# Side-chain chemistry at an antibody interface with L-rhamnose mutarotase

A surface that mixes charged, polar and aliphatic side chains poses a problem of compensation: wherever a binder displaces water, it must offer a suitable contact in return. The site considered here, on L-rhamnose mutarotase from Streptomycetaceae, is such a surface, formed mostly by helices and loops, and the binder is an antibody Fv. All structures and binding outcomes below are computed predictions, and none comes from an experiment.

Target sequence: MRVALHTKVRADRVAEYEAAHREVPEELTAAIRAAGVTEWTIWRSGTDLFHLLDVADYPAMIAELEKLPVNTAWQARMAGLLDVAHDYSADGADASLPVVWEL

Starting Fv: VH: EVQLVESGAEVKKPGSSVKVSCKASGGRFNTGAISWVRQAPGQGLEWMGRINLVSGVTRYAQKFQGRVTITADESTSTAYMELSSLRSEDTAVYYCARSLQEILWNLLAYWGQGTTVTVSS VL: QSALTQPASVSGSLGQSVTISCTGTSSNIGKYGAASWYQQHPGKAPNLMIYDTNRASGVSNRFSGSKSGNTASLTISGLQAEDEADYYCSSPASATSLVFGGGTKLTVL

The two are predicted to dock like this:
Amino acid sequence: MRVALHTKVRADRVAEYEAAHREVPEELTAAIRAAGVTEWTIWRSGTDLFHLLDVADYPAMIAELEKLPVNTAWQARMAGLLDVAHDYSADGADASLPVVWEL
Amino acid sequence: EVQLVESGAEVKKPGSSVKVSCKASGGRFNTGAISWVRQAPGQGLEWMGRINLVSGVTRYAQKFQGRVTITADESTSTAYMELSSLRSEDTAVYYCARSLQEILWNLLAYWGQGTTVTVSS
Amino acid sequence: QSALTQPASVSGSLGQSVTISCTGTSSNIGKYGAASWYQQHPGKAPNLMIYDTNRASGVSNRFSGSKSGNTASLTISGLQAEDEADYYCSSPASATSLVFGGGTKLTVL
């Protein structure tokens, strides 16, 4: 299944966010693949981050990764870099994006 | 807009259980997490636990492990907190609070109005 | 066990600035996720003010958050009567658990 996410990086942390993603721990990328993810790409436009995942079962991936210390450490690092205090909208303060159209 | 509406006040006897509901509206229900936070009269805030609304995984504060059960029902957009073996010290206002992003589960951006639970003999 | 220490009370005069501290006693602030700040007026639910150092939507720029070492700080500038409330810091105590500080009562003189 394909999952699209929208997140925001803090304006003063863009360089740090990009640097962190050049050195994603190998243990974490192995765990992501073991959780059924075949692709995960992140694009940035200004402070906006757009993710596309190709994953067998997104809820199961979330439950599996939540158990892992390496993912917990990574999430703690990301929580300091992301701009999460902004309301993305009254309808869509969630990160996951609905599909509008598919070819 | 995201809103959380909790069930009404309850008066309970020691040794019984209470189940508080938290109905969410606005946006999709199966995102982020719902935490339960209580506040005894004149006291501070105390985190009890959470449920991840995507995975269904629950986490509980050590103090409440074994007495608290947190659940969610997607079909009614409602989370529940059940606290068993009630004591007078459990007299408090019980809040539900919501994060809309799974990885930022401690970002409690939206709060219910609180449910007063009074435990008295 | 992790605990967050806040002063029980602080005070400041109208138009002045006040800073409320939040110090971890057994673990670093931010080790398991970002610290956050909540304002609570009497009889009301808490309200998110700051996550890490970002203001929540609709929060006045008079409120700012900072961190250094094992301490998070909330600074309120240009104090107004409406700022009189209880303030709580919060931070993950482990990968899976959250803790609140004991709260700080702000009095505006």

HC and LC mark the antibody's heavy and light chains, each numbered sequentially, and residues without a prefix belong to the target. Each variant is compared with its parent, the best design up to that point.

## 1. LC N54T

LC N54T, in CDR-L2, is predicted to bind worse than the starting design. The parent's asparagine rests against target R10. Threonine is branched near the backbone and lacks the amide, so it may fit the arginine less well, but the modelled complex is too uncertain to show its contacts.

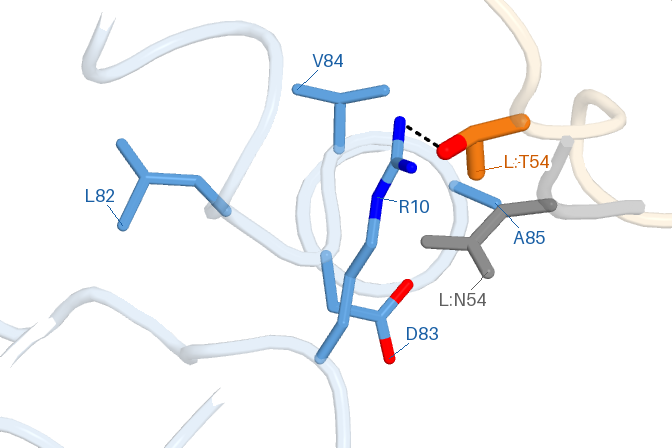
LC N54T near target R10 and L82 to A85, with the old side chain in gray, the new one in orange and target residues in blue. In every panel, a dashed line is a polar contact in that particular model; only those that persist from model to model count as bonds in the text.

## 2. HC Q101G

Predicted affinity falls with HC Q101G, in CDR-H3. Glutamine lies against target Y88, and glycine removes that side chain while making the backbone more flexible. Either effect could be costly, although the variant cannot be placed reliably on the target.

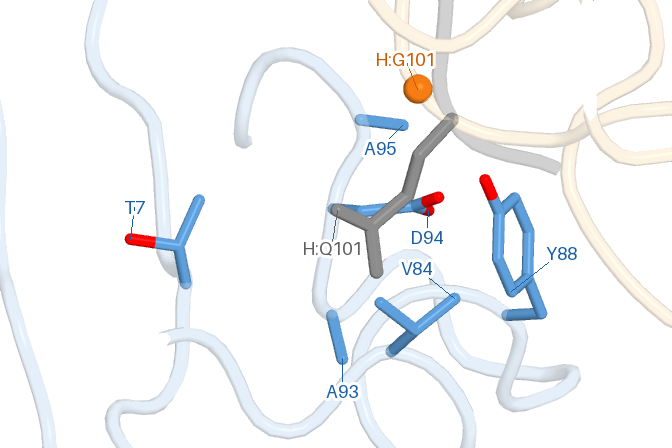
HC Q101G with target T7, V84, Y88 and D94.

## 3. HC Q101L

HC Q101L also ranks worse, again without a dependable binding geometry. Leucine keeps roughly the bulk that glutamine sets against Y88 but has no polar tip. Taken with the glycine result, this suggests that the amide or the particular shape of glutamine matters, and HC Q101 stays.

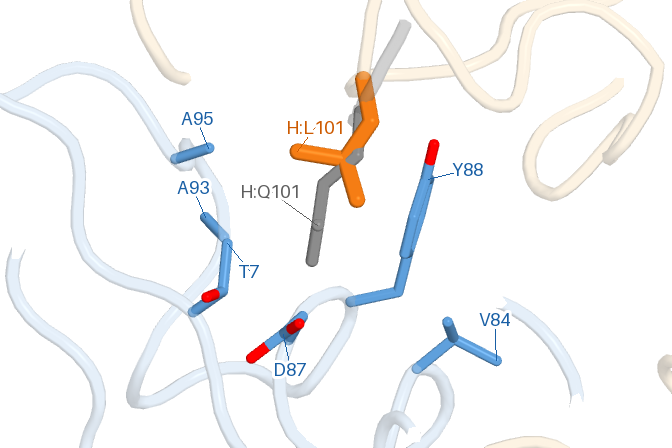
HC Q101L with target T7, V84, D87 and Y88.

## 4. LC N54D

LC N54D leaves predicted affinity about the same. Aspartate turns the packing contact with R10 into a salt bridge, while LC T53 loses its hydrogen bond to that arginine. Elsewhere, HC N52 and HC Q101 gain hydrogen bonds to E66 and D87, respectively, and HC I103 meets M78. The lost bond and the cost of desolvating a charge may offset these gains. The starting design remains the parent.

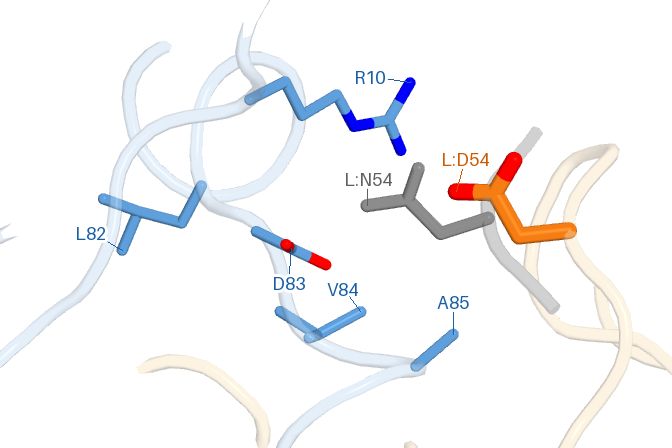
LC N54D beside target R10 and L82 to A85.

## 5. LC A34F

With LC A34F, in CDR-L1, predicted affinity rises sharply. Alanine only grazes A79, whereas phenylalanine covers both A76 and A79. These small helical residues plausibly leave a shallow nonpolar patch on which a ring can lie.

The antibody also shifts on the target. LC Y32 comes to rest on T72 and A73, and HC E102 gains a hydrogen bond to Y58. LC D52 and LC T53 lose their polar links to R10, and LC A95 no longer packs against T72. The benefit may therefore extend beyond the ring itself. This variant becomes the parent.

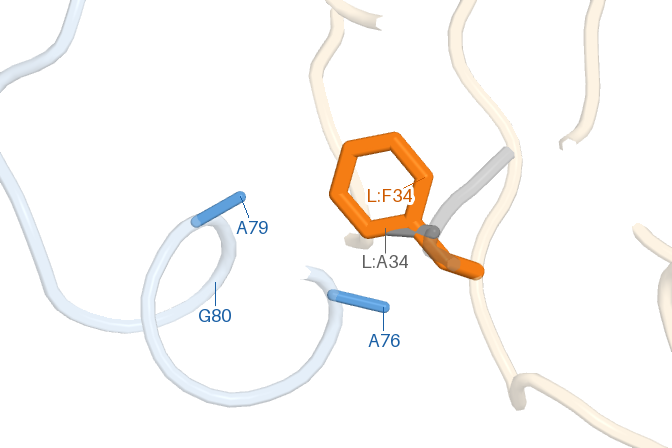
LC A34F with target A76, A79 and G80, the old binder superimposed on the new pose.

## 6. LC A95Q

LC A95Q, in CDR-L3, is predicted to bind far worse. In the parent, alanine touches P69 and its backbone hydrogen-bonds to T72. Glutamine retains both partners, but contacts disappear between HC V57 and A63, LC Y32 and A73, and LC D52 and G80. The longer side chain may disturb how the whole Fv sits.

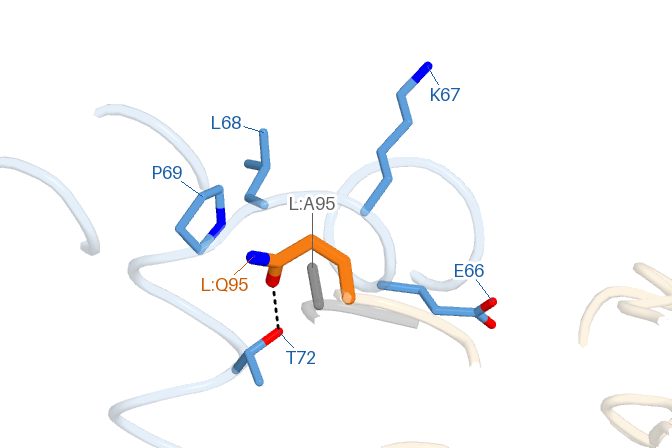
LC A95Q with target E66 to P69 and T72.

## 7. LC Y32V

LC Y32V, in CDR-L1, is expected to reduce affinity. Tyrosine lies across T72 and A73, while the shorter valine merely brushes A73 and A76, and LC T96 loses contact with E66. New contacts from HC N52 to E66 and from HC L104 to Q75 apparently do not make up for the missing ring.

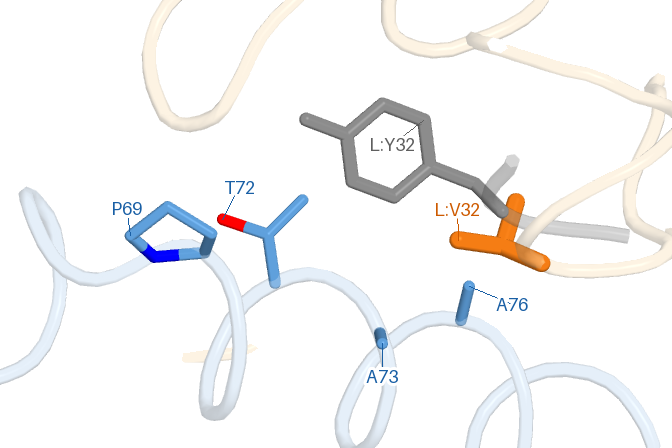
LC Y32V facing target P69, T72, A73 and A76.

## 8. HC N106F

HC N106F, in CDR-H3, is predicted to stabilize the complex. Asparagine has no persistent partner on the target, but phenylalanine reaches Q75, A76 and A79, and HC L104 also gains contact with Q75. The ring joins LC F34 over the same alanines, probably burying more nonpolar surface. The change is carried forward alongside LC A34F.

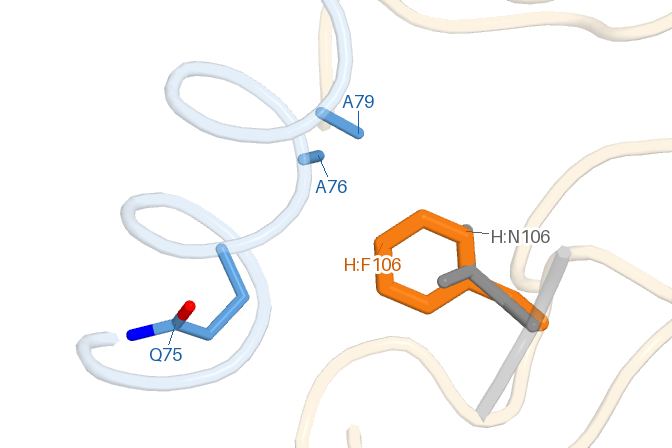
HC N106F with target Q75, A76 and A79.

## 9. HC F106Y

HC F106Y ranks worse than its new parent. Tyrosine hydrogen-bonds to the backbone of Q75 and A76, but its packing shrinks to A76 alone. Elsewhere, HC V2 gains a backbone hydrogen bond to D87 and LC A95 touches K67. A likely reading is that accommodating the hydroxyl draws the ring away from more valuable nonpolar contact, and phenylalanine is retained.

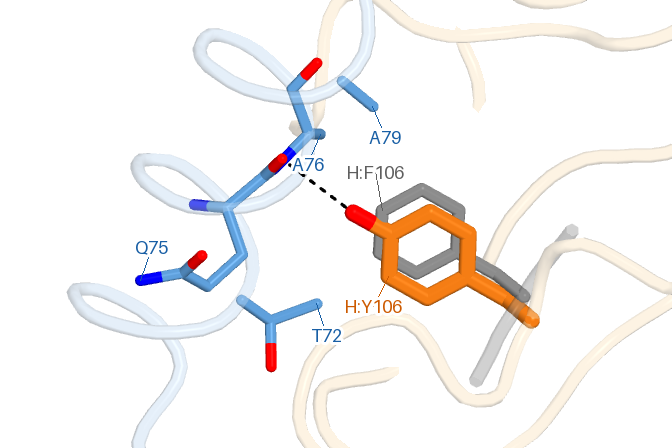
HC F106Y with target T72, Q75, A76 and A79.

## 10. HC G26L

HC G26L, in CDR-H1, makes no appreciable difference to predicted binding. Glycine has only a glancing contact with S89, and leucine finds no lasting partner. Added hydrophobic bulk seems to offer nothing where it does not meet the target, and the parent is unchanged.

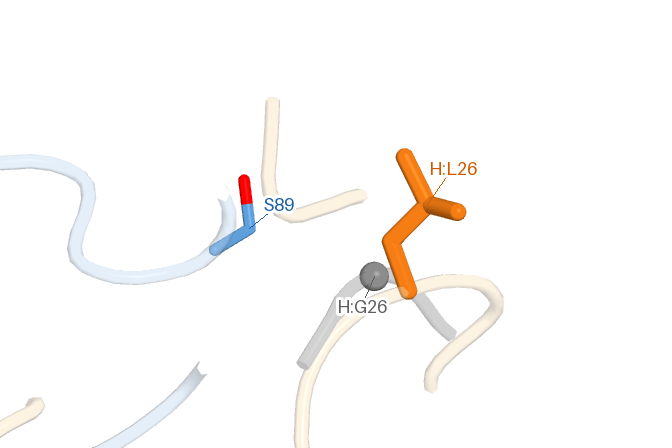
HC G26L near target S89.

## 11. HC E102P

HC E102P, in CDR-H3, ranks level with the parent and is not adopted. Glutamate hydrogen-bonds to Y58 and leans on I62, while proline keeps only the I62 contact. The hydrogen bond may be worth little in competition with water, or a stiffer loop may compensate for its loss.

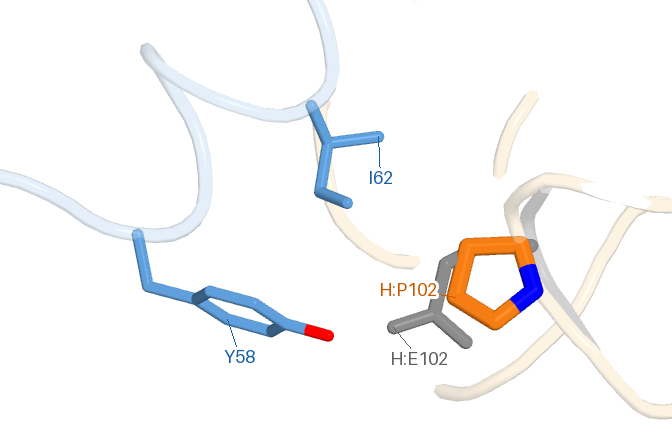
HC E102P with target Y58 and I62.

## 12. LC Y32Q

Predicted affinity falls steeply with LC Y32Q. Glutamine forms a hydrogen bond to the backbone of A73 but gives up the packing of tyrosine against T72 and A73. As with valine, the loss of a broad ring surface is the likely cause, and a flexible polar side chain appears a poor substitute.

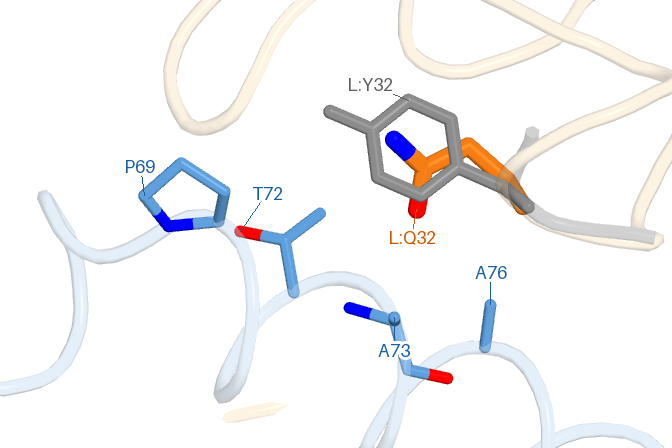
LC Y32Q facing target P69, T72, A73 and A76.

## 13. HC R28Y

HC R28Y, in CDR-H1, is predicted to bind about as well as the parent. Arginine both packs against D94 and forms a salt bridge with it, whereas tyrosine preserves only the packing. The charge pair thus seems dispensable when another large side chain takes its place. The parent keeps arginine.

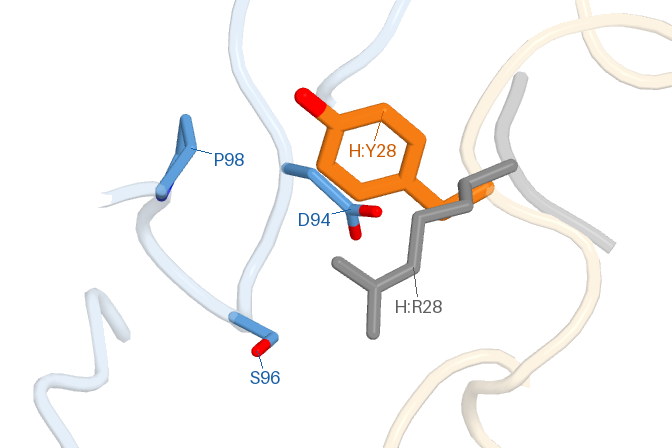
HC R28Y with target D94, S96 and P98.

## 14. LC Y32G

LC Y32G is predicted to destabilize the complex severely. The contacts of tyrosine with T72 and A73 vanish, and glycine makes no consistent contact in their place. It may also loosen CDR-L1, but the feature shared with the valine and glutamine variants is the absence of a ring against the helix.

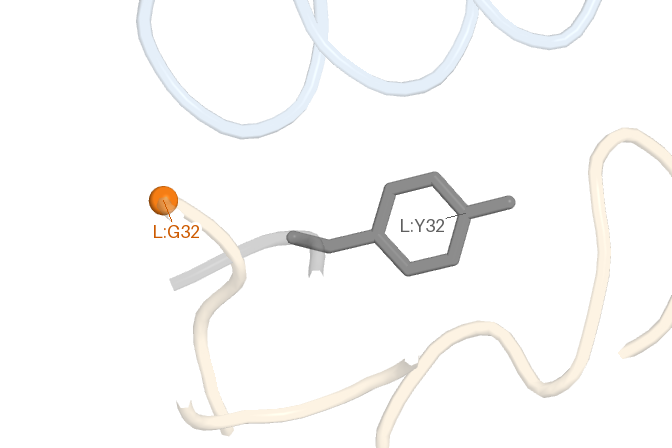
LC Y32G, with the old binder superimposed on the new pose and no target residue near enough to be drawn.

## 15. HC T31Y

Predicted affinity is essentially unchanged by HC T31Y, in CDR-H1. Threonine touches D94, while the larger tyrosine does not settle against the target. Together with HC R28Y, this suggests that the ranking is fairly insensitive to the contacts around D94. The change is not kept.

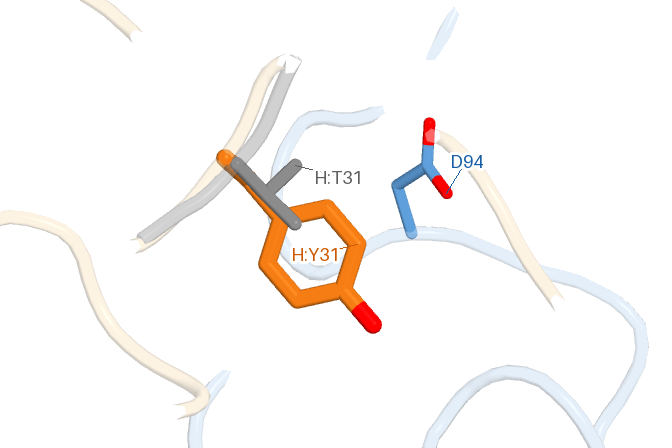
HC T31Y near target D94.

## 16. LC Y51L

The framework change LC Y51L is expected to reduce affinity. In the parent, tyrosine packs against A79 and V84 and hydrogen-bonds to R10 and the backbone of L82. Leucine retains only V84, and the neighbouring contacts of LC D52 with G80 and LC T53 with R13 are lost too. Tyrosine probably suits this spot because it serves nonpolar and polar partners at once.

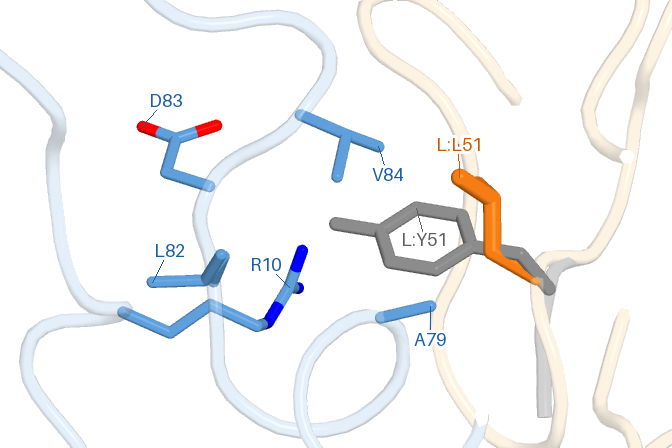
LC Y51L with target R10, A79 and L82 to V84.

## 17. LC R55D

LC R55D, in CDR-L2, ranks about the same despite reversing a charge. The arginine hydrogen-bonds to R10 through its backbone, and aspartate remains only marginally in touch with R10. Neither side chain appears to contribute much, and the parent stands.

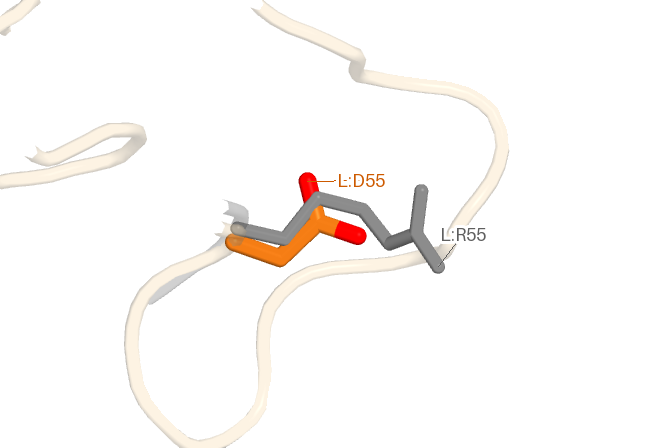
LC R55D, with no target residue near enough to be drawn.

## 18. HC I103F

HC I103F, in CDR-H3, is expected to enhance affinity. Isoleucine contacts only Q75, whereas phenylalanine keeps that contact and extends to M61, I62, L65, E66 and N71. The larger ring appears to fill a partly hydrophobic recess among these helical residues that isoleucine cannot reach. The change is kept.

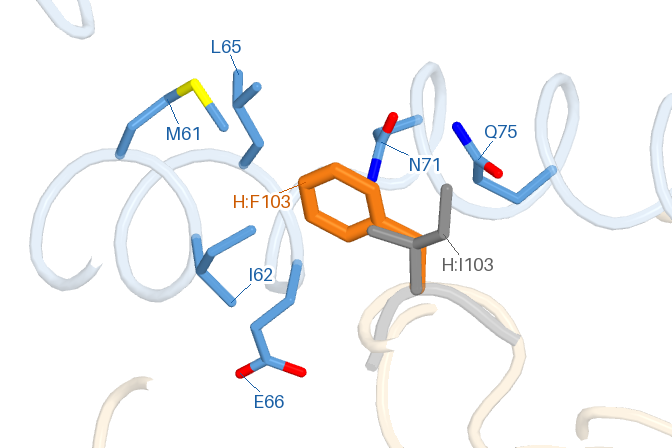
HC I103F among target M61, I62, L65, E66, N71 and Q75.

## The resulting design and what the predictions favor

The best design combines LC A34F with HC I103F/N106F. It ranks far better than the start, and its interface is modelled with confidence.

Final Fv: VH: EVQLVESGAEVKKPGSSVKVSCKASGGRFNTGAISWVRQAPGQGLEWMGRINLVSGVTRYAQKFQGRVTITADESTSTAYMELSSLRSEDTAVYYCARSLQEFLWFLLAYWGQGTTVTVSS VL: QSALTQPASVSGSLGQSVTISCTGTSSNIGKYGFASWYQQHPGKAPNLMIYDTNRASGVSNRFSGSKSGNTASLTISGLQAEDEADYYCSSPASATSLVFGGGTKLTVL

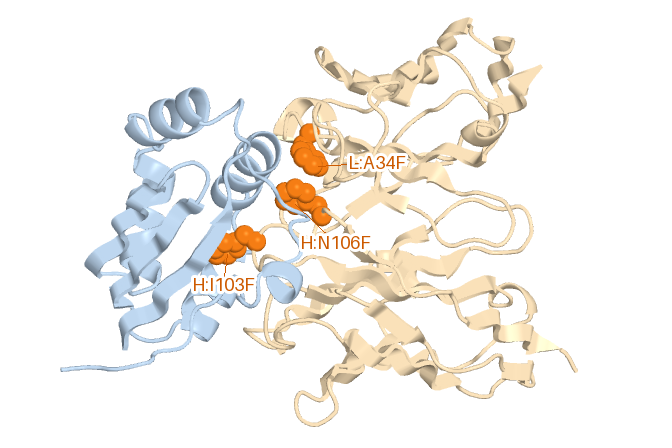
The whole final complex, with the target in pale blue, the binder in pale orange and the side chains that differ from the start as orange spheres.

Above all, the predictions favor aromatic side chains against the target's helical surface. LC F34 and HC F106 cover A76 and A79, HC F103 reaches toward M61, I62 and L65, and LC Y32 lies on T72 and A73. The choice of ring depends on its surroundings: phenylalanine is preferred to tyrosine at HC 106, while tyrosine suits LC 51, where R10 and the L82 backbone offer hydrogen bonds.

Around these rings, the predictions favor a small residue at LC 95, glutamine at HC 101, and asparagine or aspartate at LC 54 beside R10, although the last two positions are compared only in the starting design. HC L104 and HC L107 cover V84, and HC R50 and HC R59 form salt bridges with E66, but no variant tests their contribution. The changes tried at HC 26, 28, 31 and 102 and at LC 55 matter little.

The changes to avoid are those that remove the ring at LC 32 or LC 51, put a long side chain at LC 95, or trade packing on the helix from T72 to A79 for hydrogen bonds to its backbone.